# Mutating a nanobody against a RidA family protein

The starting design was a 124-residue nanobody (VHH), modelled against a mostly loop-lined site on a RidA family protein from the Terrabacteria group.

Target sequence: MRREVNAKEASIGSGPYSQAIKAANMLFVSGQGPLDERGAIVAGDIEAEARLTMDNIKAIVEAGGFAMDDVVKVGVYLADLADFDRFNAVYTTYFKGPYPARTCVEAGLDGIKVEIDAIACRDN

Starting nanobody: QVQLVESGGGLVQAGGSLTLSCVASGRTDKIYIMGWFRQAPGKEREFVAAIYLVGGRTNYADSVKGRFTISRDDAKNTVYLQMNSLKPEETAVYYCAASLDWRGARRPRRYAYWGQGTQVTVSS

Predicted structure:
Amino acid sequence: MRREVNAKEASIGSGPYSQAIKAANMLFVSGQGPLDERGAIVAGDIEAEARLTMDNIKAIVEAGGFAMDDVVKVGVYLADLADFDRFNAVYTTYFKGPYPARTCVEAGLDGIKVEIDAIACRDN
Amino acid sequence: QVQLVESGGGLVQAGGSLTLSCVASGRTDKIYIMGWFRQAPGKEREFVAAIYLVGGRTNYADSVKGRFTISRDDAKNTVYLQMNSLKPEETAVYYCAASLDWRGARRPRRYAYWGQGTQVTVSS
Repeated sequence: MRREVNAKEASIGSGPYSQAIKAANMLFVSGQGPLDERGAIVAGDIEAEARLTMDNIKAIVEAGGFAMDDVVKVGVYLADLADFDRFNAVYTTYFKGPYPARTCVEAGLDGIKVEIDAIACRDN
Repeated sequence: QVQLVESGGGLVQAGGSLTLSCVASGRTDKIYIMGWFRQAPGKEREFVAAIYLVGGRTNYADSVKGRFTISRDDAKNTVYLQMNSLKPEETAVYYCAASLDWRGARRPRRYAYWGQGTQVTVSS
């Protein structure tokens, strides 16, 4: 059975999507942005936005009963691929290893520099 | 669930000013963004300005920056568009819109609720 997961530390969206869905031994995390707990965009440089976005991912993963080392897939969406190396410098600090499978692409983001989704999975 | 009512449209001479108002009612606690769009005859609906209700961040179309100001009065659930130095090409129906999502402030398809529109006519 699938269950909704909500982390209070991360913004709870009100669109037609859940913050995350837990099904069996997997957690599917909706795209997160650099939003504070009240849902305000906290604009900054790519490092600041990446940190807040990854912190939101981490909060949701932990609320689902998983750890960041359980993350197996990450989608990264950058407003500008020129930010790729600076983004990676922040991103790598969230994982001990091995890193999750990843897609990183440029996307038409509006008012933010980065959006990230994730899938966590744990063996029984 | 959310109703939007615009007012303040009318006829104004080129170079003049006009203030539009949009009153929101219903389930307004879920609104993230209030926006203004306009549509001239035979043209597509275009973005004018938006305000994020959490944090107060604003966003303007390039064509109106420095002349138009979006603001809000939380006590009245009202958003205003102050339009200064109006040009004849700004003649259009102006629509207020509300989005329940933090993404896509400039994109009309991201807005779930729309007002009926108010006509602004700028004469030479």

Residues are numbered sequentially along each chain, not by an antibody scheme. All structures and outcomes came from computational prediction, and none was measured experimentally.

The binder's CDR3 supplied most of the contacts. R103 formed a salt bridge with target E115 and hydrogen bonds with target Y17 and the G31 backbone, while W102 lay against target Q32, G33, L35 and I112. Binder L100 bonded to target S14, D101 to target Y17, and the A105 and R106 backbones to target D110. In CDR2, Y52 rested on target I41, V54 covered target R38 to A40, and R57 bonded to the target's G111 backbone.

Each step mutated the current lead, the best design up to that point.

## Step 1: Y32V/Y52Q/R103I

One would expect the Y32V/Y52Q/R103I variant to bind much more weakly than the starting design. It could not be placed reliably on the target. Isoleucine cannot reproduce R103's salt bridge or hydrogen bonds, a plausible cause, although aromatic rings were also removed from CDR1 and CDR2.

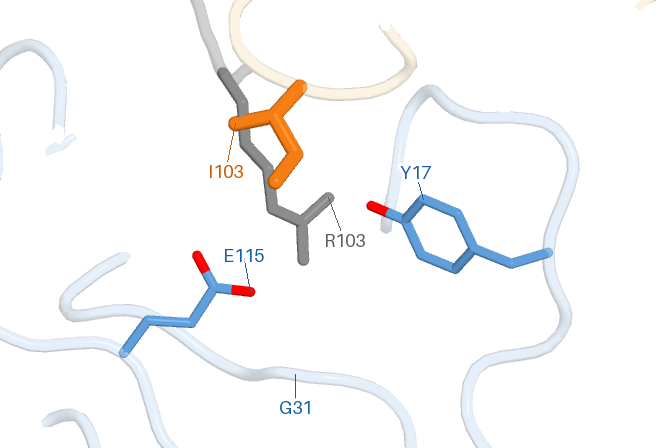
R103I beside target Y17, G31 and E115, with the old side chain gray, the new one orange and target residues blue. Dashes in these pictures mark polar contacts in a single prediction; the discussion ignores those that don't recur across predictions.

## Step 2: G55P/R107K

The binder with G55P/R107K was predicted to fall far short of the current lead, and its position was uncertain. G55 had only grazed target A40, and R107 target G108, so lost contacts explain little. Proline may have restricted a CDR2 conformation available to glycine.

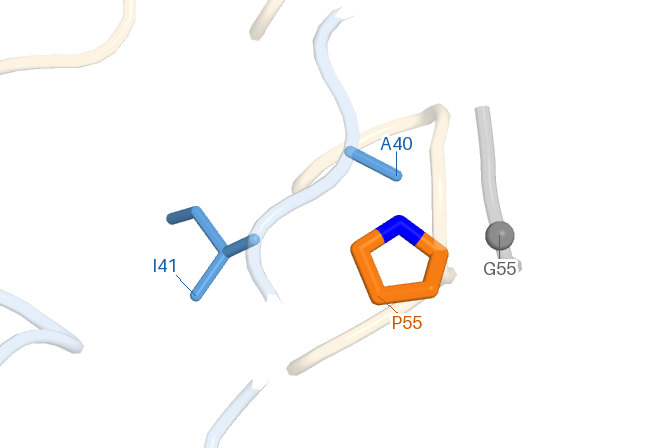
G55P near target A40 and I41.

## Step 3: V54N/D101H/W102Y

Our model suggested that V54N/D101H/W102Y severely hindered recognition, leaving no dependable binding arrangement. The mutations put a polar group against target R38 to A40, replaced the carboxylate bonded to target Y17 and shrank the ring beside target L35 and I112. Any of these could have contributed.

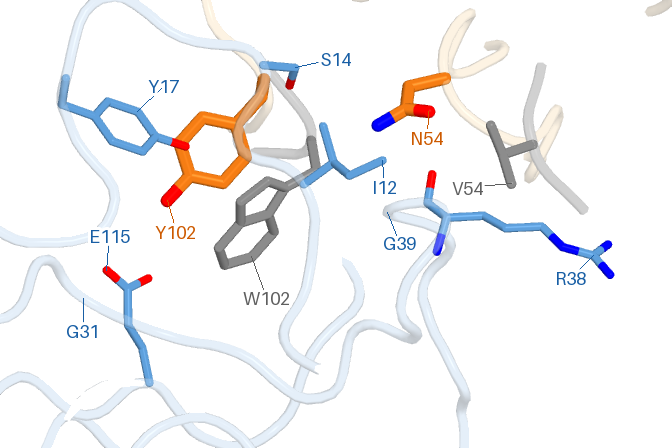
W102Y and V54N with target I12, S14, Y17, G31, R38, G39 and E115.

## Step 4: W102Y/A105S

Against the current lead, W102Y/A105S likely lost on binding, and its placement was unresolved. A105 had bonded to target D110 through its backbone, which serine retains. Suspicion therefore fell on tyrosine, which offers less nonpolar surface than tryptophan to target L35 and I112, though it was not tested alone.

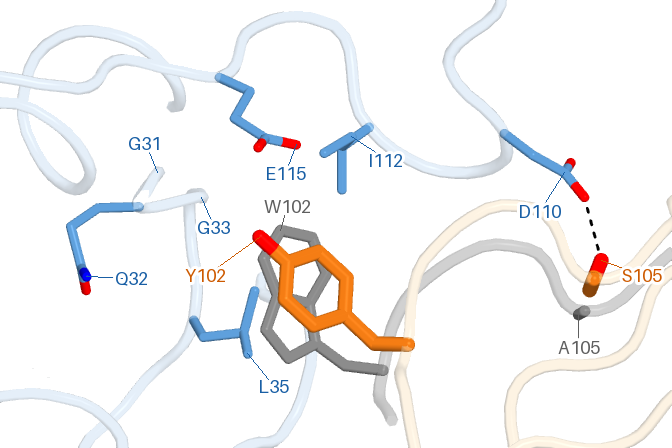
W102Y and A105S with target G31 to G33, L35, D110, I112 and E115.

## Step 5: R57F/L100F

The predicted outcome for R57F/L100F was far looser binding, with no trustworthy complex. Phenylalanine cannot replace the hydrogen bond from R57's side chain to target G111. L100 had bonded to target S14 through its backbone, so any harm there may have come from bulk.

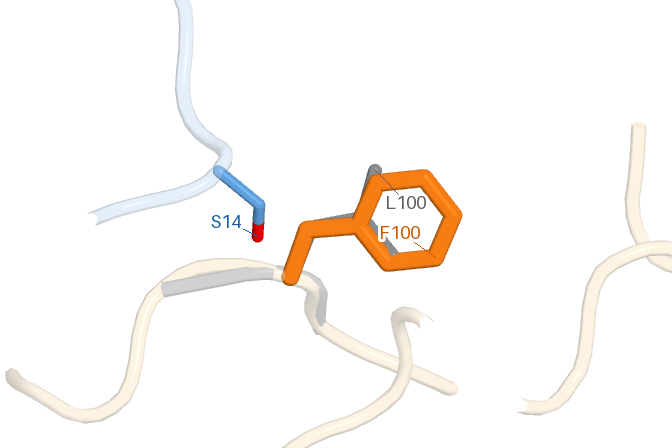
L100F near target S14, with the variant overlaid on the earlier design's pose.

## Step 6: Y52H/R106T

One would expect Y52H/R106T to bind more tightly than the current lead, which it replaced. H52 still rested on target I41. T106 kept the backbone bond and close contact with target D110 and added a side-chain hydrogen bond, while binder K30 gained a backbone bond to target S14. A short hydroxyl side chain may suit this nearby carboxylate, but the two mutations were not separated.

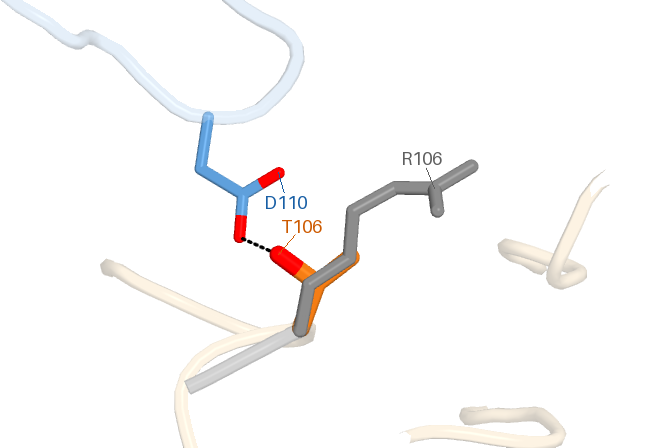
R106T beside target D110.

## Step 7: V54Y/A105N/R110M

The binder with V54Y/A105N/R110M was predicted to outbind the current lead, and all three mutations were carried forward. The N105 amide bonded to both the backbone and side chain of target D110, which plausibly helped. Y54 met target R38 to A40 more lightly than valine had, and binder position 110 made no lasting contact before or after.

Elsewhere, binder Y32 settled against target G39. This came at the cost of R57's packing against target G111 and the hydrogen bonds from L100 to target G15 and from D101 to target Y17.

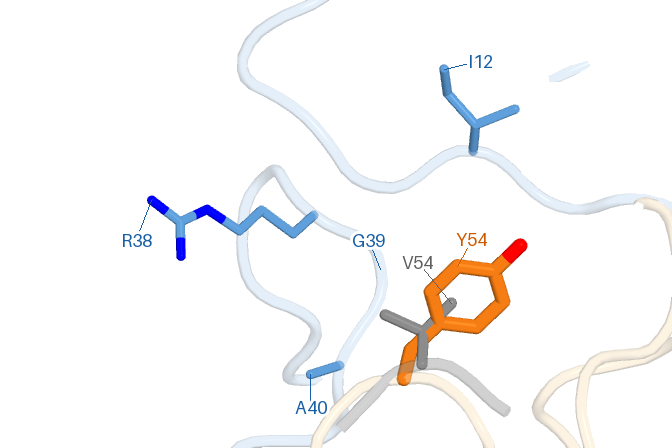
V54Y with target I12, R38, G39 and A40.

## Step 8: Y32W/G55R/R57L

Our model suggested that Y32W/G55R/R57L greatly impaired recognition, and it found no reliable fit. The mutations removed the side chains bonded to two target backbone sites, Y32 at G39 and R57 at G111. Arginine at binder position 55 also added bulk near target A40.

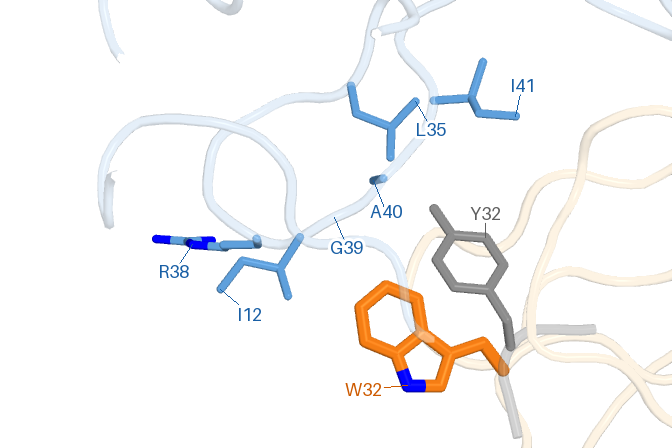
Y32W with target I12, L35 and R38 to I41, overlaid on the earlier design's pose.

## Step 9: R103H/T106R

Against the current lead, R103H/T106R likely lost by a wide margin. H103 hydrogen-bonded to target E115 but lacked the salt bridge and the bonds to target Y17 and G31, consistent with its shorter reach and mostly neutral ring. R106 only brushed target D110. Binder N105 lost its bonds to that aspartate and R107 its bond to target G108, although L100 regained its bond to target G15.

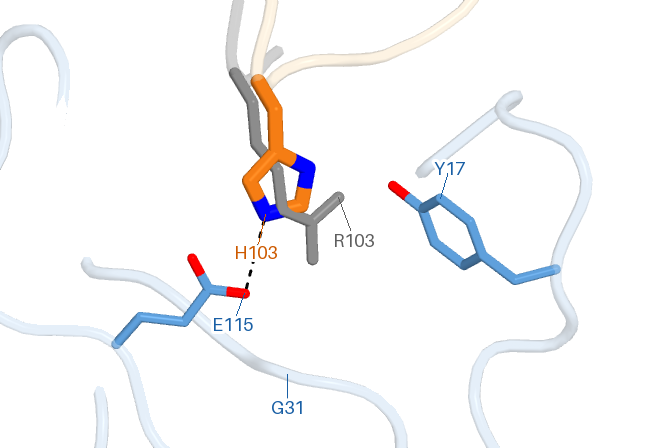
R103H with target Y17, G31 and E115.

## Step 10: G55L/R57W

For G55L/R57W, the prediction was much looser binding and an uncertain position on the target. Two large hydrophobic groups entered CDR2, replacing the glycine beside target A40 and the arginine bonded to target G111. Crowding and loss of that bond were both possible causes.

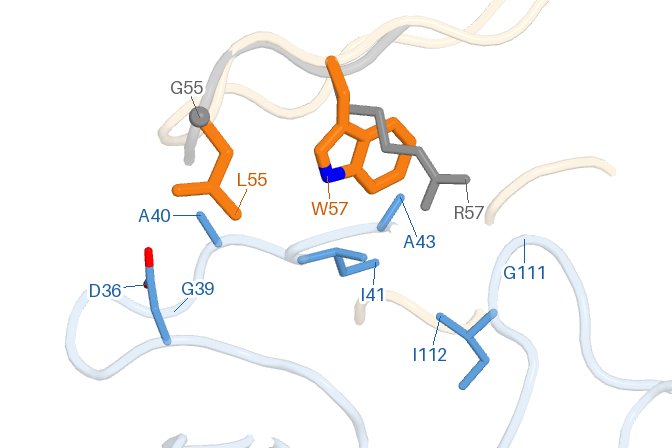
R57W and G55L with target D36, G39 to I41, A43, G111 and I112, overlaid on the earlier design's pose.

## Step 11: R57K/T106R

One would expect R57K/T106R to bind more weakly than the current lead. K57 leaned on target I41 instead of bonding to target G111. R106 exchanged threonine's side-chain hydrogen bond for a salt bridge with target D110, while binder N105 traded its side-chain bonds there for a backbone bond. The new charge pair apparently did not offset those losses.

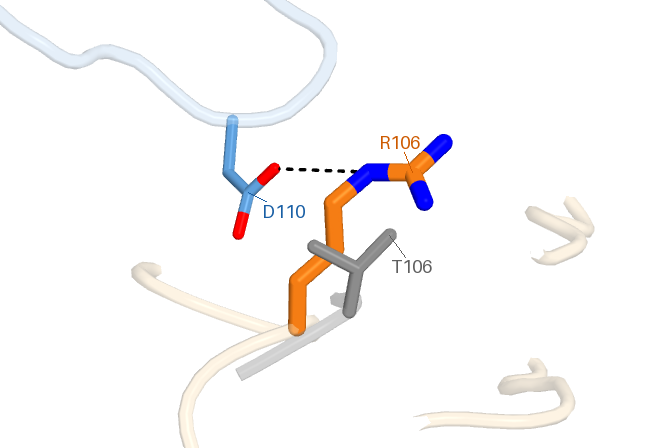
T106R beside target D110.

## Step 12: G104A/P108E

The binder with G104A/P108E was predicted to outbind the current lead by a wide margin and took its place. Neither position contacted the target consistently, before or after, so direct contacts did not explain the gain. Binder L100 acquired a backbone-to-backbone bond with target S14 and W102 reached target G13, while Y32 lost its packing against target G39. The mutations may have reshaped CDR3, since both glycine and proline strongly influence backbone geometry.

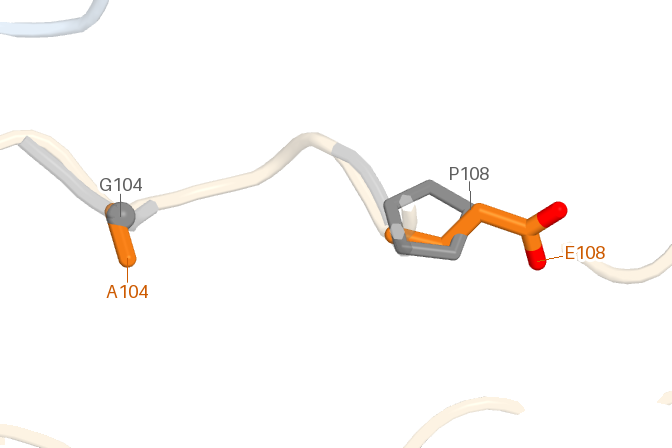
G104A and P108E, with no target residue close enough to be drawn.

## Step 13: G55R/D101V

Our model suggested that G55R/D101V strongly hindered recognition, and the complex was poorly defined. Arginine again replaced the glycine near target A40, bringing positive charge toward target R38. D101 had been bonding to target S14 through its backbone, which a branched valine might have displaced.

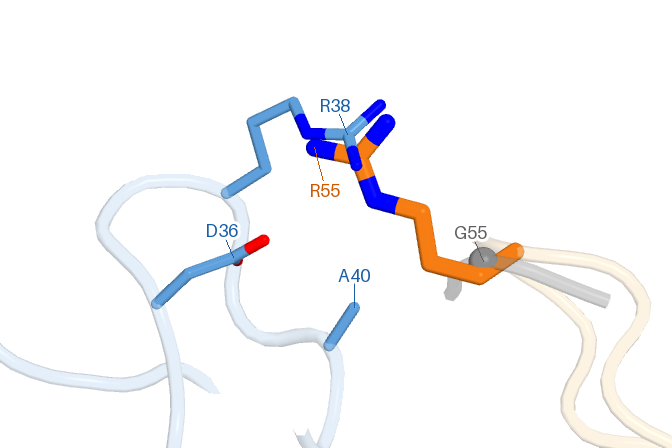
G55R near target D36, R38 and A40, overlaid on the earlier design's pose.

## Step 14: R57K/T106S

Against the current lead, R57K/T106S likely lost heavily on binding. K57 again lay against target I41 without the G111 bond. S106 kept both hydrogen bonds to target D110 but not the packing, perhaps for want of threonine's methyl group. Binder R107 lost its salt bridge to target D110 and W102 its contact with target G13, though Y32 regained packing against target G39.

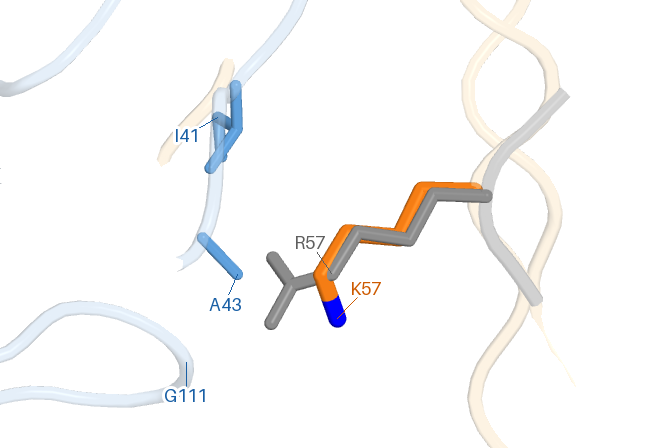
R57K with target I41, A43 and G111.

## Step 15: Y54M/R57K

Y54M/R57K was predicted to bind more loosely than the current lead. Y54 had by then settled against target I12, G39 and A40, whereas M54 covered target R38 to A40 and missed I12. K57 only skimmed target I41, A43 and G111. Binder Y32 shifted from target I12 and G13 toward G39, and L100 lost its bond to target S14, suggesting a weaker hold on that loop.

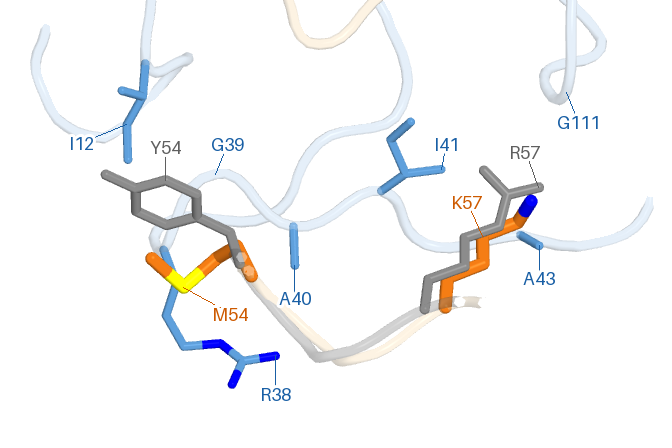
Y54M and R57K with target I12, R38 to I41, A43 and G111.

## Step 16: Y32H/D101N/R103S

One would expect Y32H/D101N/R103S to bind far more weakly than the current lead. No credible arrangement emerged. Serine is too short to span target Y17, G31 and E115, and histidine lacks the hydroxyl with which Y32 bonded to target G39. The effect of D101N, beside target S14, could not be separated out.

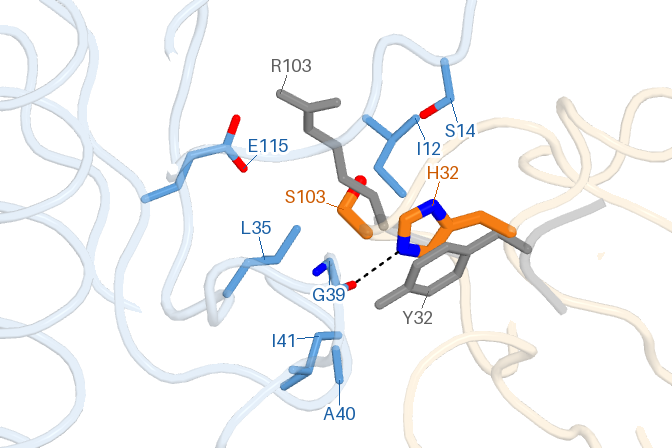
Y32H and R103S with target I12, S14, L35, G39 to I41 and E115.

## Step 17: Y32N/R103Y/R107E

The binder with Y32N/R103Y/R107E was predicted to underperform the current lead badly and could not be positioned with confidence. It lost the ring against target I12 and G13 and the arginines paired with target E115 and D110. Glutamate at binder position 107 would probably also repel target D110.

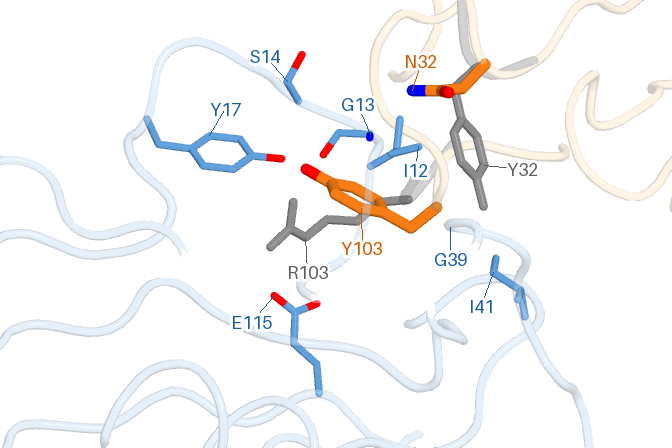
Y32N and R103Y with target I12 to S14, Y17, G39, I41 and E115, overlaid on the earlier design's pose.

## What the predictions favor

The best design came from step 12 and carried Y52H/V54Y/G104A/A105N/R106T/P108E/R110M. It was predicted to bind far better than the start, with a confidently modelled interface.

Final nanobody: QVQLVESGGGLVQAGGSLTLSCVASGRTDKIYIMGWFRQAPGKEREFVAAIHLYGGRTNYADSVKGRFTISRDDAKNTVYLQMNSLKPEETAVYYCAASLDWRANTRERMYAYWGQGTQVTVSS

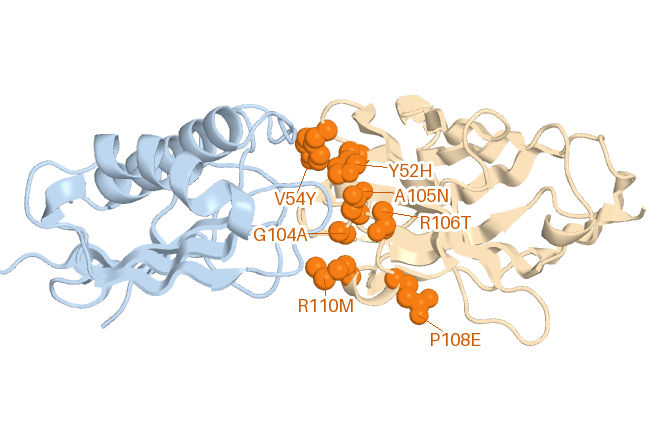
The final complex, with the target pale blue, the binder pale orange and side chains that differ from the start as orange spheres.

Because mutations always came in groups, preferences at single positions remain inferences. The predictions favored a CDR3 that served both acidic target residues. Binder R103 paired with target E115 while bonding to Y17 and G31, and the short polar N105 and T106 joined the positive R107 around target D110. The backbone of binder L100 and D101 held target S14.

Large aromatic side chains suited the nonpolar and glycine-rich surfaces: binder W102 against target G13, G33, L35 and I112, and binder Y32 and Y54 around target I12, G39 and A40. Binder R57 reached the target's G111 backbone, a bond that lysine never reproduced. Away from the contacts, the predictions favored A104 and E108 as a pair.

The changes to avoid, on this evidence, were replacing binder Y32, G55, R57, D101, W102, R103 or R107, and exchanging T106 for arginine or serine. Every variant containing one of them was predicted to bind more weakly than the design it came from.